# Designing a nanobody against an ester cyclase

The target is an ester cyclase from unclassified Acidobacteriota, possibly a single domain of the protein.

Target sequence: MTSAEIRAFCERFAKAWERSDVAALSACYAEDCEVVSPIFHTLRGRAEVETSFRDLFQAFSDYSIRVNDMIIDSDGGGRAALVWMAQSTHRGPIFGMPASGRRIESQVAFIMTLKDGRIASERRIYDFTGRLIQMGVLKAKTA

Starting nanobody, numbered sequentially along the chain: DVQLVESGGGLVQPGGSLRLSCAASESLLRIKYMAWYRQGPGEQRELVAVIVDDGTSNYADSVKGRFTISRDNAKNMVYLLMSNLRPEDTAVYYCNRLGGRPWGQGTQVTVSS

Structure prediction before any mutation:
Amino acid sequence: MTSAEIRAFCERFAKAWERSDVAALSACYAEDCEVVSPIFHTLRGRAEVETSFRDLFQAFSDYSIRVNDMIIDSDGGGRAALVWMAQSTHRGPIFGMPASGRRIESQVAFIMTLKDGRIASERRIYDFTGRLIQMGVLKAKTA
Amino acid sequence: DVQLVESGGGLVQPGGSLRLSCAASESLLRIKYMAWYRQGPGEQRELVAVIVDDGTSNYADSVKGRFTISRDNAKNMVYLLMSNLRPEDTAVYYCNRLGGRPWGQGTQVTVSS
Repeated sequence: MTSAEIRAFCERFAKAWERSDVAALSACYAEDCEVVSPIFHTLRGRAEVETSFRDLFQAFSDYSIRVNDMIIDSDGGGRAALVWMAQSTHRGPIFGMPASGRRIESQVAFIMTLKDGRIASERRIYDFTGRLIQMGVLKAKTA
Repeated sequence: DVQLVESGGGLVQPGGSLRLSCAASESLLRIKYMAWYRQGPGEQRELVAVIVDDGTSNYADSVKGRFTISRDNAKNMVYLLMSNLRPEDTAVYYCNRLGGRPWGQGTQVTVSS
């Protein structure tokens, strides 16, 4: 893929996240993809990724993002890094954690390798402990 | 995937105590968040307690002050000490890493008079 094609893919991907569009997001992934994230651990294949998006947006139905940075490497099949600020309200249960009603804000980085115009592998990086504290699952340590 | 085996459940009278154990198939030093969950008859699985690798812990309001989660990273064990048990604590108890799959068989805790 050219740098312009990778950029267009990343913009489409970010818009699908912004709209909580599970079908559009799922279609961005290769059938045999691998995704590693703090909350979902390792997801293998498009079907598991699709389920994870349904679970996520059921719990965080007002998910919104602001893209802060985009780094593109056109070598091989293409690689990209997306950095955004994510905001949401914890309105539904997820992983046995009941809805807290609390606002969650965190910076997220996505490191992606593309193959045939789809995500073959992705690593998501964010402060999961910070999210757990914001949701009230953990308490911040006192010094 | 981490394989997890729960044990220590049983039948106990109200006010009694039990200690649940969870054996992990690999080093807990690699797992930052461990948790105990429970599922009562016809209910959804709910988070009961969570423990971080540094020993920091938190509890569901329904069990706070009665249950204590602990972990022994050297032995690859997670524990749940349950005291002052009530009939509403009756459930199958599961351990897992927070957000983890798959689930083990669990261990049945039954509190009845």

All structures and binding changes here are computer predictions rather than measurements.

## The margins of CDR2 and CDR3

What does T56→E do in the nanobody's CDR2? Predicted binding stays about the same, so the starting design is kept. Threonine only grazes target K139 and K141. Glutamate rests against K141 but forms no salt bridge, despite the complementary charge.

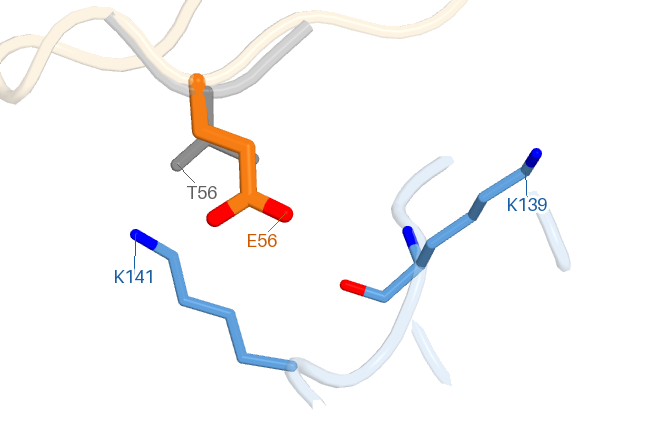
T56→E near target K139 and K141, with the old side chain gray, the new one orange and target residues blue. These views use one predicted model apiece and draw its polar contacts as dashes; the text follows the consensus of the predictions, so the two can differ.

How does R101→I fare in CDR3? No real change in binding is expected, and it is not adopted. Arginine brushes target F40 and L43, while isoleucine makes no lasting contact. Elsewhere, binder Y37 and R97 gain hydrogen bonds and L98 loses one, which may even out.

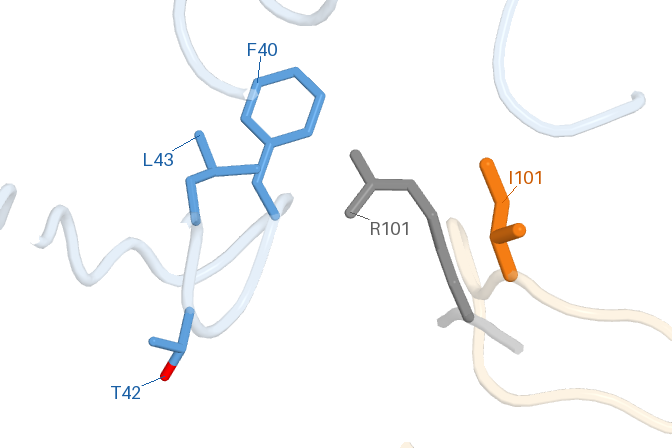
R101→I with target F40, T42 and L43.

## The target's helix and surrounding loops

What happens with K32→A/Y33→R/R97→G, across CDR1 and CDR3? This candidate is expected to be a much weaker binder and is dropped. It cannot be placed reliably on the target. Originally, K32 skims target T129, R97 leans on target H41, and Y33 lies against target F128, T129, L132 and L138 while hydrogen bonding to T129. Tyrosine looks like the greatest loss, though this candidate cannot establish that.

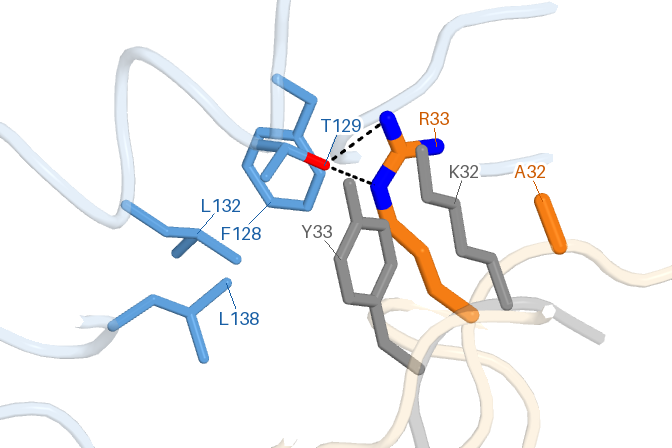
Y33→R and K32→A with target F128, T129, L132 and L138.

Does G99→M in CDR3 alter binding? The prediction hardly moves, and glycine stays. Methionine reaches the hydrophobic target residues I39, F95, M97 and F128, where glycine had only slight contact with I39, H41 and F95. The contacts do not explain why this extra packing brings no gain.

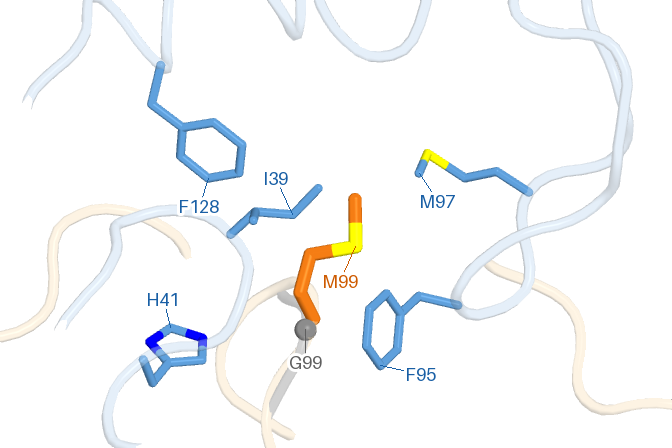
G99→M with target I39, H41, F95, M97 and F128.

What about V50→S in CDR2? A far weaker binder is expected, so valine remains. It sits against target V137 and L138, whereas the serine version has no dependable binding arrangement. A small polar side chain is probably a poor partner for these aliphatic residues.

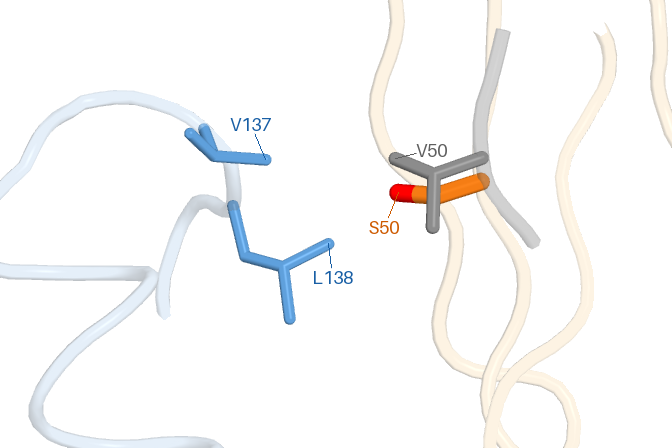
V50→S with target V137 and L138.

What comes of G99→N? The candidate is expected to be a stronger binder and becomes the best design so far. Asparagine turns glycine's glancing contacts into a hydrogen bond with the backbone of target I39 and packing against F95. Since methionine's broader packing did not help, the polar link to the loop may be what counts.

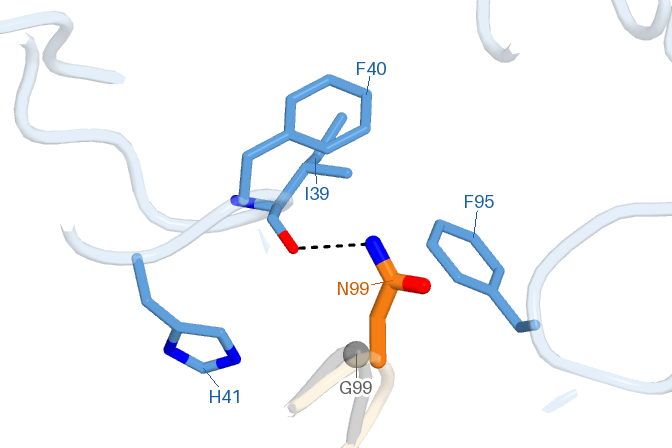
G99→N with target I39, F40, H41 and F95.

What does Y33→R do by itself? It is expected to make a much weaker binder and is discarded. Arginine still meets target F128 and hydrogen bonds to T129, but loses tyrosine's packing on T129 and L132 and its bond to the T129 backbone. New contact between binder D54 and target K141 does not compensate. This helix seems to suit a flat ring tipped with a hydroxyl.

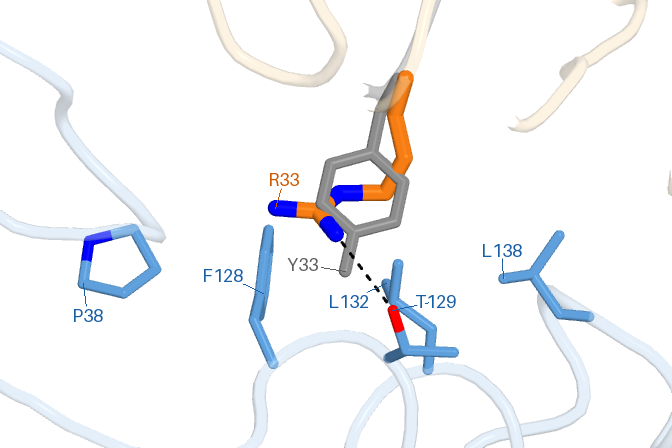
Y33→R with target P38, F128, T129, L132 and L138.

And K32→T, next door? Expected binding is essentially unchanged, so lysine is retained. Its faint contact with target T129 disappears, suggesting that it contributes little.

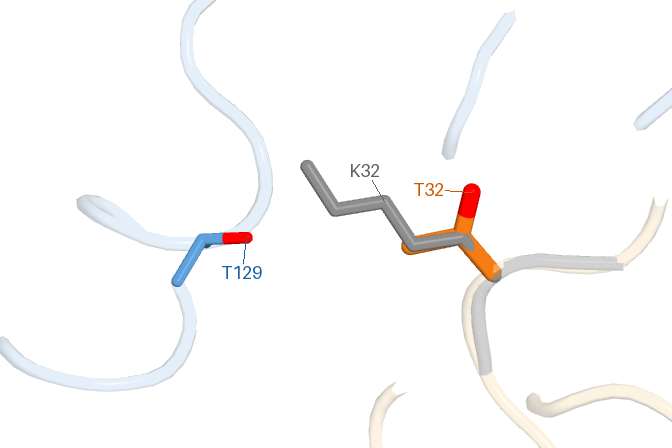
K32→T with target T129.

## CDR2 and CDR3 against the target's loops

How does T56→Y/N58→W/N99→Y turn out? The result is expected to be a far weaker binder and is set aside. No convincing complex emerges. Before, T56 lightly met target K139 and K141, N58 hydrogen bonded to the backbone of target G136 and V137, and N99 to that of I39. The aromatic replacements may crowd these loops, but their individual effects are unknown.

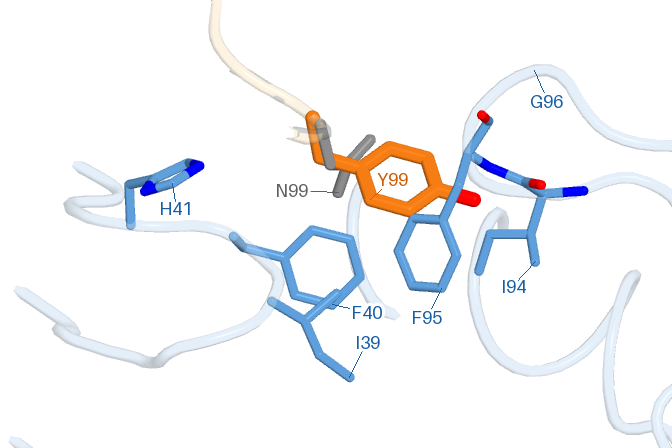
N99→Y, laid onto the earlier design's pose, with target I39, F40, H41, I94, F95 and G96.

What is the effect of N58→G in CDR2? This is expected to be a stronger binder, and it takes over as the best design so far. Glycine gives up asparagine's hydrogen bonds to target G136 and V137 and its packing on V137 and K139, keeping only light contact with V137 and L138. Binder K64 also no longer sits near the like-charged target K139. Less crowding or repulsion could outweigh the lost bonds.

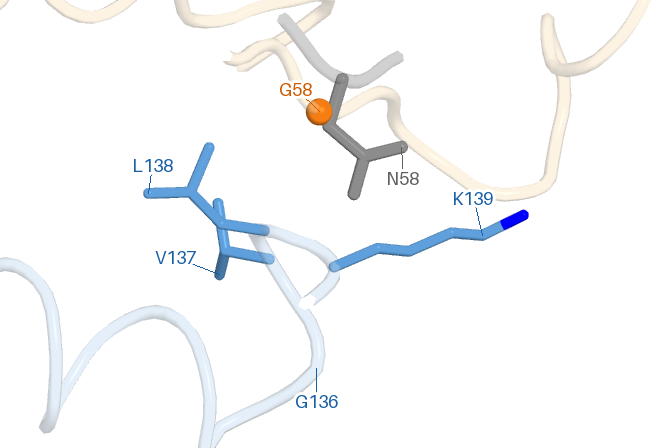
N58→G with target G136, V137, L138 and K139.

Where does T56→N/L98→F/G100→R lead? It leaves predicted binding about level and is not carried forward. N56 gains a hydrogen bond to the backbone of target K139. F98 keeps leucine's contacts and adds target I39 and M97, while R100 packs and hydrogen bonds with target H41, which glycine scarcely reached. However, binder R97 loses its packing on H41, and N99 its bonds to I39 and H41, so gains and losses may cancel.

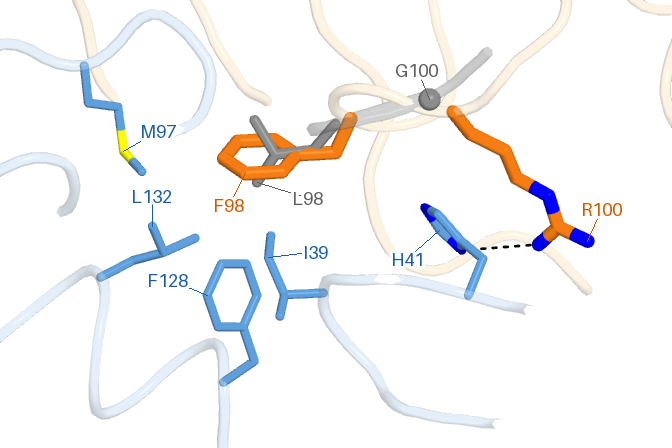
L98→F and G100→R with target I39, H41, M97, F128 and L132.

What does L98→S bring? A much weaker binder is expected, and leucine stays. Serine hydrogen bonds to target H41 but abandons leucine's packing on F128 and L132. Binder N99 also loses its backbone bond to H41, and a new salt bridge from binder R101 to target D55 does not make up the difference. Together with the phenylalanine candidate, this suggests that position 98 needs hydrophobic bulk.

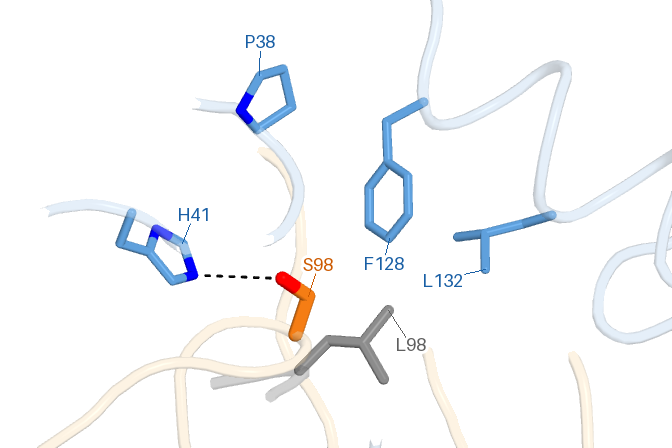
L98→S with target P38, H41, F128 and L132.

How about G58→W/R97→H/G100→H? This candidate is expected to be a far weaker binder and is left behind. The glycines lay lightly against the target, G58 at V137 and L138 and G100 at H41, with R97 also resting on H41. With the substitutions, no reliable fit is found. Tryptophan at 58 has now appeared in two such candidates, hinting at limited room, although neither isolates it.

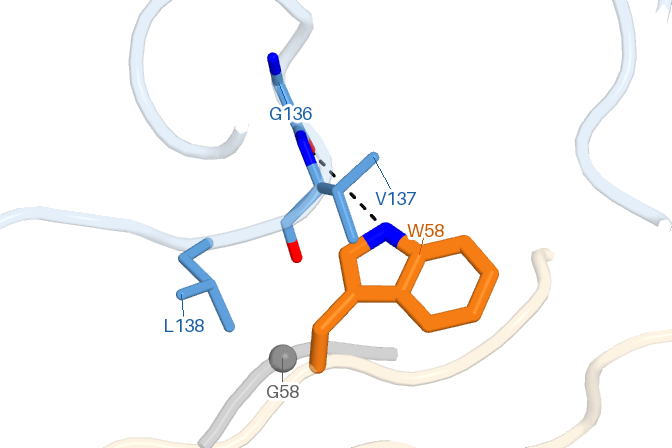
G58→W with target G136, V137 and L138.

What follows from T56→L/S57→T/R97→P? The combination is expected to be a stronger binder and becomes the best design so far. L56 settles against target L138, which threonine only grazed, while position 57 remains in slight contact with L138 and K139. P97 keeps the packing on target H41 and adds a backbone hydrogen bond to it, perhaps also stiffening CDR3. The gain comes despite losing binder D54's salt bridge to K141, L98's packing on L132 and N99's backbone bond to H41. No single mutation can be credited.

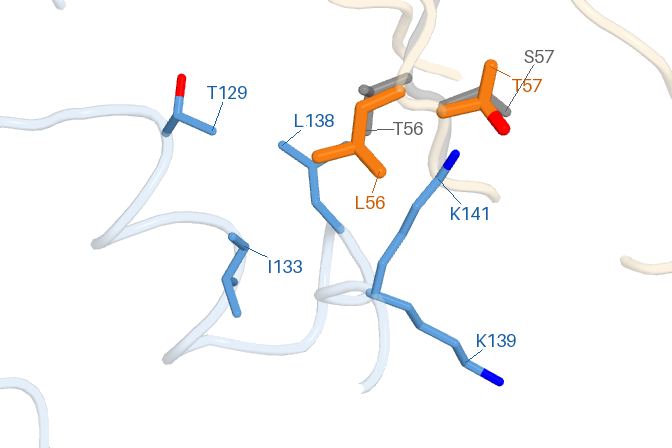
T56→L and S57→T with target T129, I133, L138, K139 and K141.

What results from Y33→W/V50→I/L56→I? It is expected to be a much weaker binder and is not kept. Both isoleucines maintain packing on target L138, and I56 adds K141. Tryptophan meets target P38 and F128 and hydrogen bonds to T129, but like arginine it loses the packing on T129 and L132 and the bond to the T129 backbone. That makes position 33 the likeliest cause, though the isoleucines may contribute.

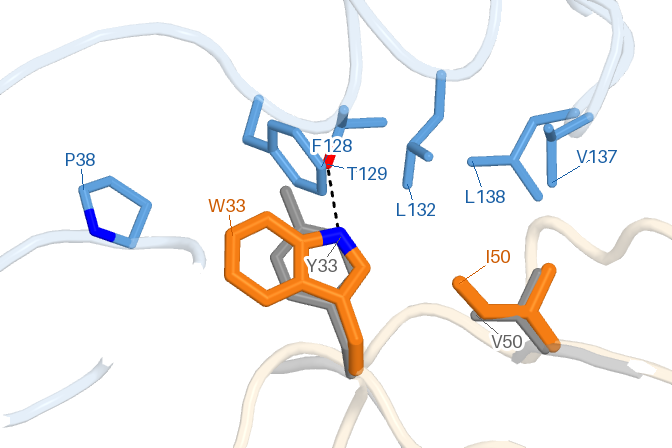
Y33→W and V50→I with target P38, F128, T129, L132, V137 and L138.

## The whole interface

The best design overall carries T56→L/S57→T/N58→G/R97→P/G99→N. It is expected to be a far stronger binder than the starting nanobody, and its interface is modelled with confidence.

Final sequence: DVQLVESGGGLVQPGGSLRLSCAASESLLRIKYMAWYRQGPGEQRELVAVIVDDGLTGYADSVKGRFTISRDNAKNMVYLLMSNLRPEDTAVYYCNPLNGRPWGQGTQVTVSS

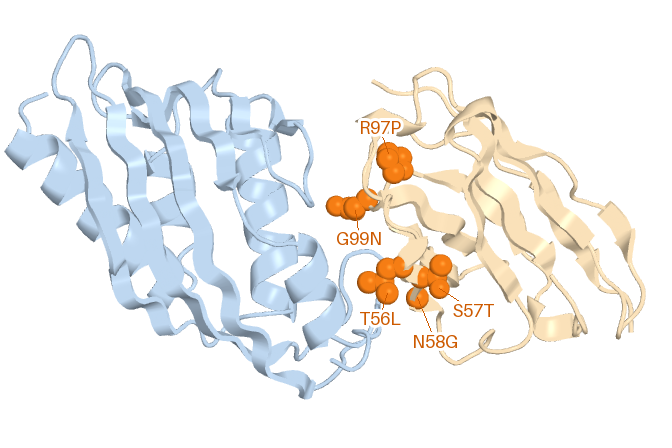
The final complex, with the target pale blue, the binder pale orange and side chains that differ from the start as orange spheres.

What does this target want from a binder? At its helix, the predictions favor tyrosine at binder position 33, covering T129 and L132 and hydrogen bonding to T129, plus a hydrophobic residue at 98 against F128. Around target L138, they favor aliphatic side chains at 50, 52 and 56, with glycine nearby at 58.

Along the target's I39–H41 loop, the favored design uses asparagine at 99 to bond to the I39 backbone, and the backbones of P97 and L98 to hold H41. Binder L47 packs against target G96 and M97 throughout, though it was never varied. Binder R101 ends up in a salt bridge with target E48, and K64 is again near target K139, so neither charge has a clear role.

The predictions argue against serine at 50 or 98 and arginine at 33. Less certainly, they disfavor tryptophan at 33 or 58 and several bulky aromatics introduced together. Extra contacts alone often bring no predicted gain.